The target is a DUF2147 domain-containing protein from Flavobacteriaceae, and the sequence used here may represent just one domain of it. The binding site is a tyrosine-rich surface of strands and their connecting loops.

Target sequence: MKQLLLTFLCLITLISCAQNNDEIVGTWTVKNQYYEAEYEVVEYKGKFFGKIHYYNDGKNEYKGNNEKKDYFLTDVEKKGKKYINGKMYLPGGSYYEVIFTLKNKDKLEALMTVEGQPYKETWKRKKKK

The starting design is a 64-residue minibinder with three helices: SFYFNPQFVSILKKIEENGSKPERPRRILRRALREVEKGLRRADDPAERRILEDTRDLVRRLLA

Predicted starting complex, target first:
Amino acid sequence: MKQLLLTFLCLITLISCAQNNDEIVGTWTVKNQYYEAEYEVVEYKGKFFGKIHYYNDGKNEYKGNNEKKDYFLTDVEKKGKKYINGKMYLPGGSYYEVIFTLKNKDKLEALMTVEGQPYKETWKRKKKK
Amino acid sequence: SFYFNPQFVSILKKIEENGSKPERPRRILRRALREVEKGLRRADDPAERRILEDTRDLVRRLLA
């Protein structure tokens, strides 16, 4: 009786923890005339964060070390179909604000405002083959 | 903290390709230089250092 109850409680907890991820969560790619990159977006405490897994601009290549790197994108908040208040960091520790719009399950638009000017970039979901 | 930002680097390259316009680029470029110089003082990954050094050189050219 006591062992069955503990097993059942563990099962309920595991089921609760295995909830669906938000659609922004996952691996996203960028490929344009300037660079190719791969980002991972994760959820932590109700907000979303991004890491750089890969970058290549034809001259330099970066392959991420996830163990040692802070997030370059932090504190994104979901509001309906938009993801607002994101902080996209610069190398010195300041940031620009970014807003994401999930255009469909595989297309994410990143809007970064730099000195009052909007700069858009499309991130495409990386699919398993 | 991060050592580089790919989307911001692409904005700088776009500024280079379109030519400098005085009213827009200088504030962006001065901030970029401060950020890259701070990043270079902390960067320990060789690839990130090279990216930051290239970015610094680009910004210096555009400010000259």

All structures and outcomes here come from computational prediction, and none from laboratory measurement.

The binder's opening loop and first helix lie against the target's Y34, Y35, I52, Y55, M88 and M112. Its second helix follows the target's stretch from L90 to Y96, and its third meets the target's Y55, K59, N60 and Y62. Each candidate is built from the best design so far and compared with it, and its mutations are carried forward only if it does better.

The first candidate carries F8G, in the first helix, where phenylalanine rests against the target's L90 and Y96. The mutation is expected to hurt. Glycine only grazes the target, and nearby binder residues F4 and N5 lose contacts too. Removing the ring probably costs hydrophobic packing, and glycine may also loosen the helix.

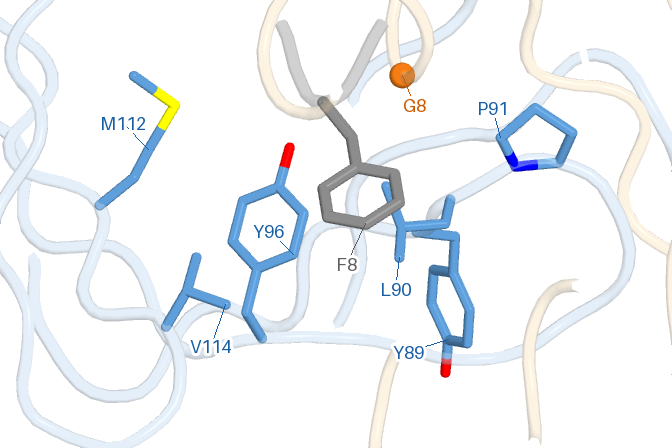
F8G near the target's L90 and Y96, with the old side chain in gray, the new one in orange and target residues in blue. In every panel, a dashed line is a polar contact in that particular model; some don't hold up in repeat predictions, and the text doesn't count them.

The next candidate pairs Q7R with E35L. In the first helix, Q7 touches the target's M112 and E121 and hydrogen-bonds to its Y119 backbone. In the second, E35 makes hydrogen bonds along the target's G92, G93 and S94. The pair is computed to be strongly unfavorable. Arginine gains a salt bridge to the target's E121, but leucine keeps only a contact with its L90, and the binder's R31 loses hydrogen bonds as well. Losing this polar network is a plausible cause, although the two mutations cannot be separated.

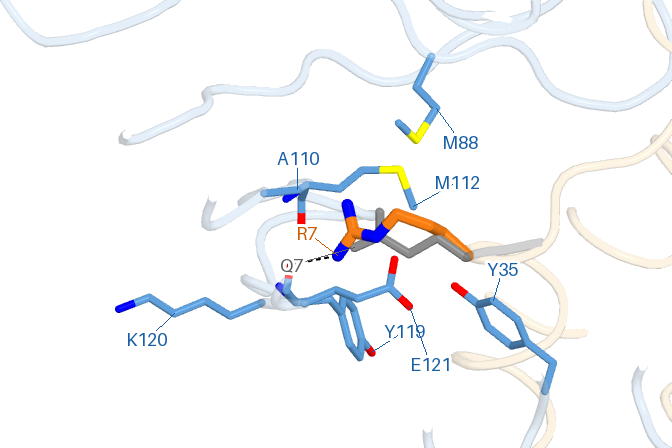
Q7R among the target's M88, M112, Y119 and E121.

Another candidate replaces the same glutamine with Q7M and adds I51L in the third helix, where isoleucine touches the target's Y55 and N60. This combination is predicted to boost binding, and both mutations are kept. Methionine gives up the hydrogen bond but nestles among the target's A110, M112, Y119, K120 and E121, while leucine adds a contact with its Y62. Better nonpolar packing at either position could explain the gain.

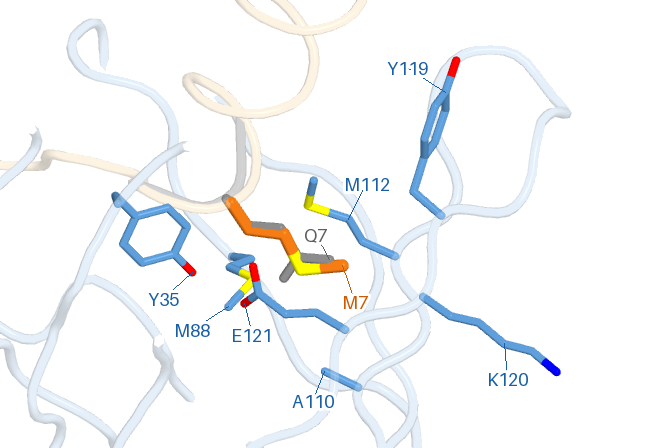
Q7M beside the target's A110, M112, Y119, K120 and E121.

T55E changes a third-helix threonine that has no lasting contact with the target. The modelled interaction gets stronger, so E55 joins M7 and L51 in the best design so far. The glutamate merely brushes the target's P91, and the contacts do not explain the improvement.

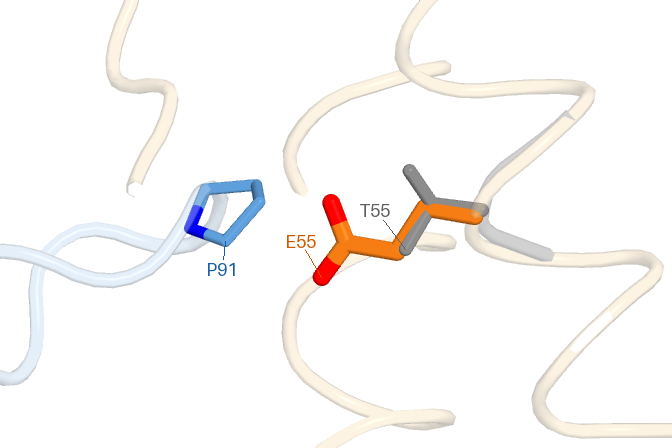
T55E with the target's P91.

Next come Y3F and I28V. The binder's Y3, in the opening loop, lies against the target's Y89, P91 and G93, while I28, in the second helix, meets the target's V114 and E115. Predicted binding is about the same, so neither is kept. Both new residues retain those partners, suggesting that the tyrosine hydroxyl and isoleucine's extra carbon contribute little.

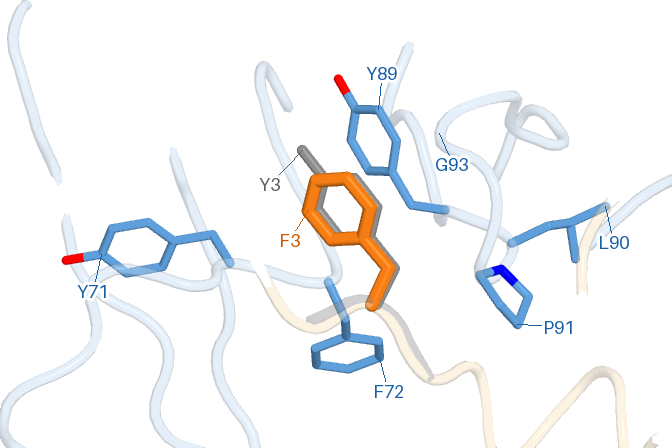
Y3F near the target's Y89, P91 and G93.

F4Y and R27H alter a loop phenylalanine that touches the target's I52 and Y55, and a second-helix arginine that forms a salt bridge with its E115. The pair is computed to be neutral. Tyrosine adds a hydrogen bond to the target's Y55, while histidine touches its E115 without the salt bridge. A gain and a loss may cancel, or both may be unimportant.

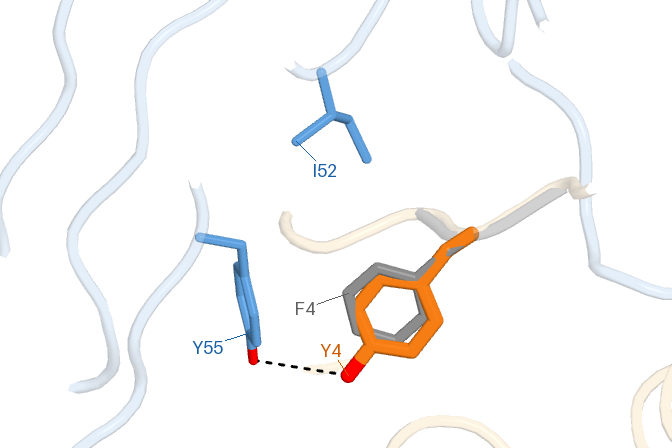
F4Y beside the target's I52 and Y55.

The following candidate combines P6L with L51I. Proline, early in the first helix, sits among the target's Y35, Y39, I52 and Y55, and L51 touches the target's Y55, N60 and Y62. These mutations are predicted to diminish binding. The binder's L6 gains a backbone hydrogen bond to the target's Y35 but loses its I52, and the restored isoleucine no longer reaches its Y62. Either loss of packing could be responsible.

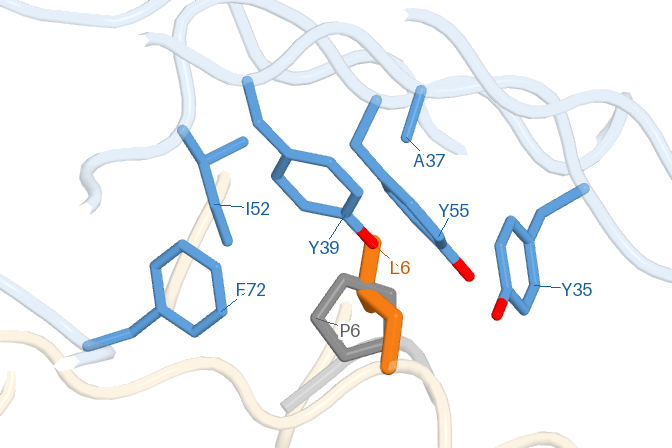
P6L among the target's Y35, Y39, I52 and Y55.

L51G changes only the leucine that lies against the target's Y55, N60 and Y62. The modelled interaction gets much weaker. Glycine loses both tyrosines and scarcely reaches the asparagine. This position appears to need a hydrophobic side chain to cover the rings, though glycine's flexibility may add to the cost.

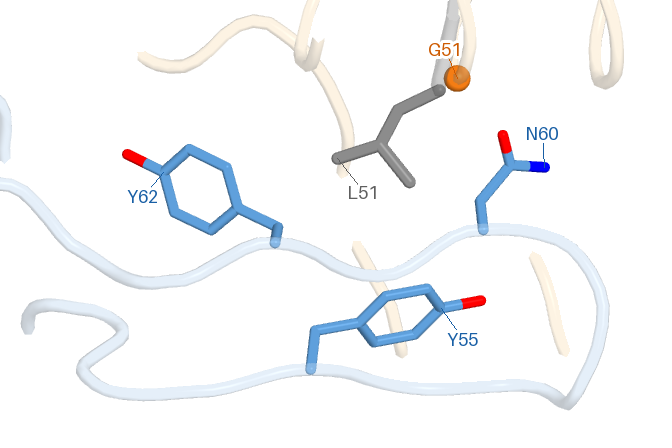
L51G facing the target's Y55, N60 and Y62.

I11W replaces a first-helix isoleucine touching the target's Y119, and the accompanying R27L replaces the arginine paired with its E115. Together they are expected to make little difference. Tryptophan adds a contact with the target's V114, while leucine has no stable partner. Once again the salt bridge looks dispensable, unless the new packing compensates for it.

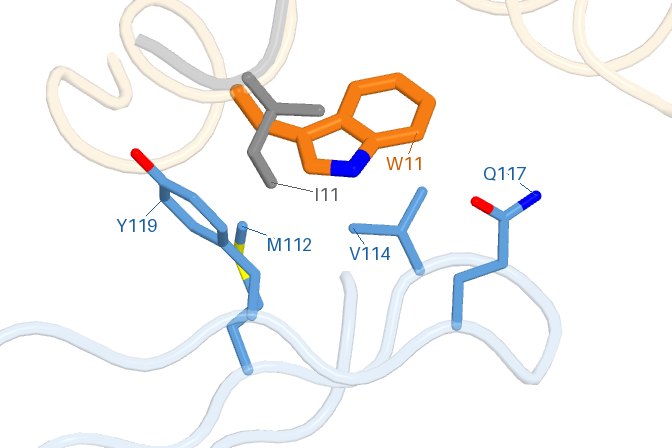
I11W near the target's V114 and Y119.

E55W puts tryptophan in place of the glutamate that skims the target's P91. It is predicted to diminish binding sharply. The ring settles against the target's L90 and P91, but the binder's N5 loses its hydrogen bond to the target's Y89 backbone, and the binder's M7 loses the target's Y119 and K120. The added bulk may shift the binder away from contacts elsewhere.

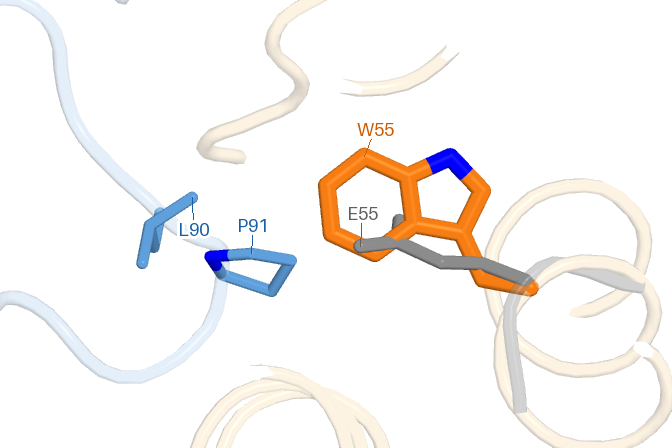
E55W beside the target's L90 and P91.

E55D keeps the charge of that same glutamate near the target's P91 but shortens it by one carbon. This is computed to be highly unfavorable. Aspartate makes no persistent contact, and the binder's E35 loses its packing against the target's S94. Charge alone seems insufficient. Glutamate's reach or greater tendency to form helices may matter, but the contacts hardly account for so large an effect.

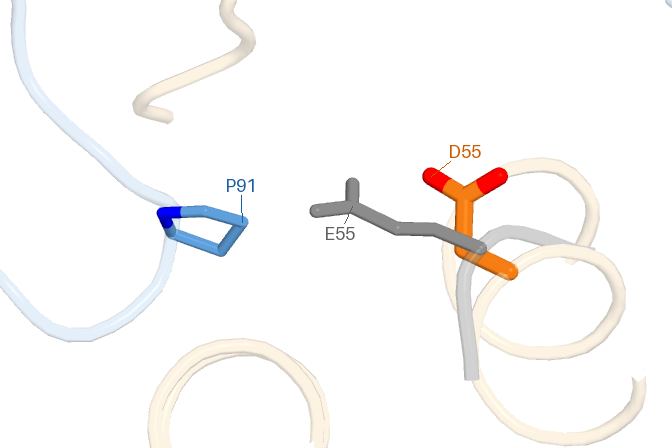
E55D with the target's P91.

K13R changes a first-helix lysine that leans on the target's Y34 and forms a salt bridge with its D57. The modelled interaction holds steady. Arginine preserves both contacts, so either long, positive side chain appears to serve.

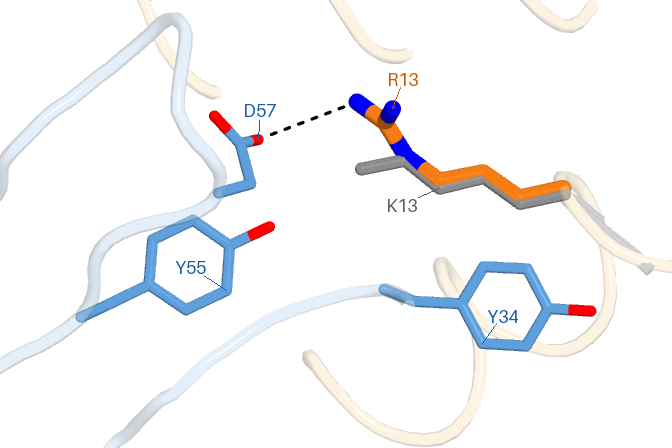
K13R near the target's Y34 and D57.

Another candidate changes that lysine with K13P and adds E35D, shortening the glutamate bonded to the target's G92, G93 and S94. The pair is expected to hurt. Proline loses both of lysine's contacts, and the binder's E17 lets go of the target's Y34. Aspartate keeps much of the polar network but misses the target's G93. Proline may distort the first helix, although the shorter acid could share the blame.

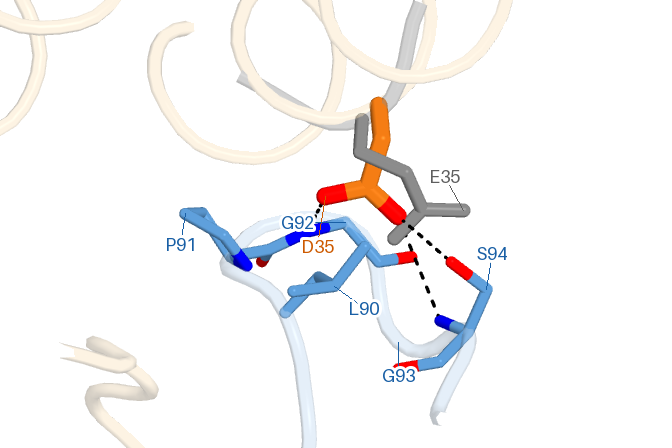
E35D along the target's L90, P91, G92, G93 and S94.

R50K replaces a third-helix arginine that only just reaches the target's N60. Predicted binding is essentially unchanged. Lysine forms a hydrogen bond with that asparagine, but such a bond may be worth little where water can compete for it.

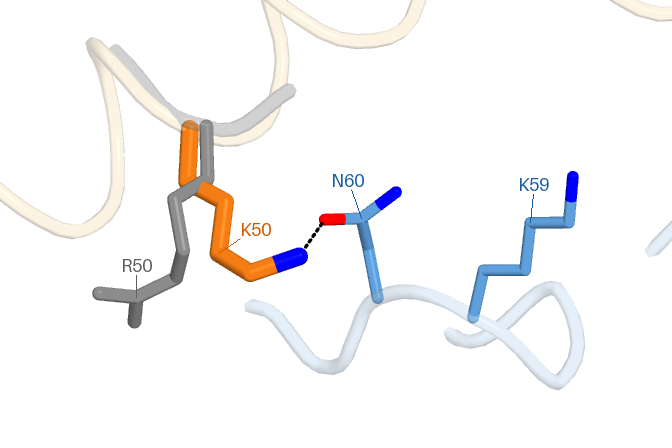
R50K near the target's K59 and N60.

K38I alters a second-helix lysine resting on the target's G92. The mutation is computed to be neither favorable nor unfavorable. Isoleucine keeps the contact, which suggests that it does not depend on a positive charge.

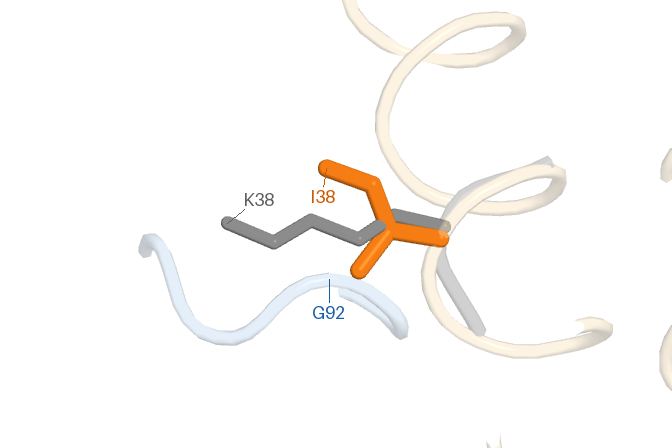
K38I beside the target's G92.

D54W replaces a third-helix aspartate that forms a salt bridge with the target's K59 and a hydrogen bond with its N60. The modelled interaction stays about as strong. Tryptophan gives up both bonds and lies against the asparagine, so either packing compensates or those bonds contribute little.

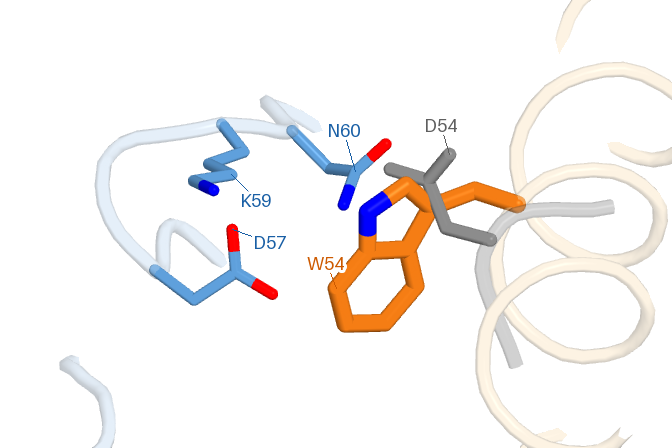
D54W near the target's D57, K59 and N60.

The best design overall carries Q7M, I51L and T55E. It is predicted to bind far better than the starting design, and its interface is modelled with confidence.

Final sequence: SFYFNPMFVSILKKIEENGSKPERPRRILRRALREVEKGLRRADDPAERRLLEDERDLVRRLLA

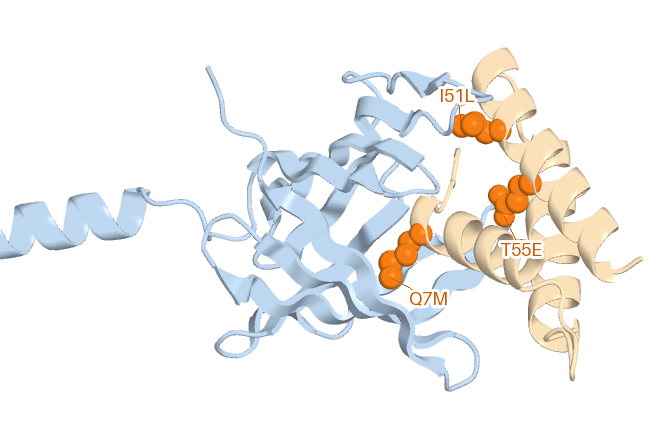
The whole final complex, with the target in pale blue, the binder in pale orange and the side chains of Q7M, I51L and T55E as orange spheres.

Against this target, the predictions favor well-fitted nonpolar side chains over the strands. The clearest cases are the binder's F8, against the target's L90 and Y96, and the binder's L51, against the target's Y55 and Y62. With less certainty, because these positions change only in pairs, they favor methionine at binder position 7 beside the target's M112, proline at 6 among its tyrosines, and glutamate at 35 to hydrogen-bond with its G92 to S94. At binder position 55 they prefer glutamate to threonine, aspartate or tryptophan, despite its minimal contact.

The predictions leave room for phenylalanine or tyrosine at binder positions 3 and 4, lysine or arginine at 13, and the substitutions tried at 11, 27, 28, 38, 50 and 54. They argue against glycine at 8 or 51, against tryptophan or aspartate at 55 and, more tentatively, against proline at 13 or the loss of hydrogen bonds at 35.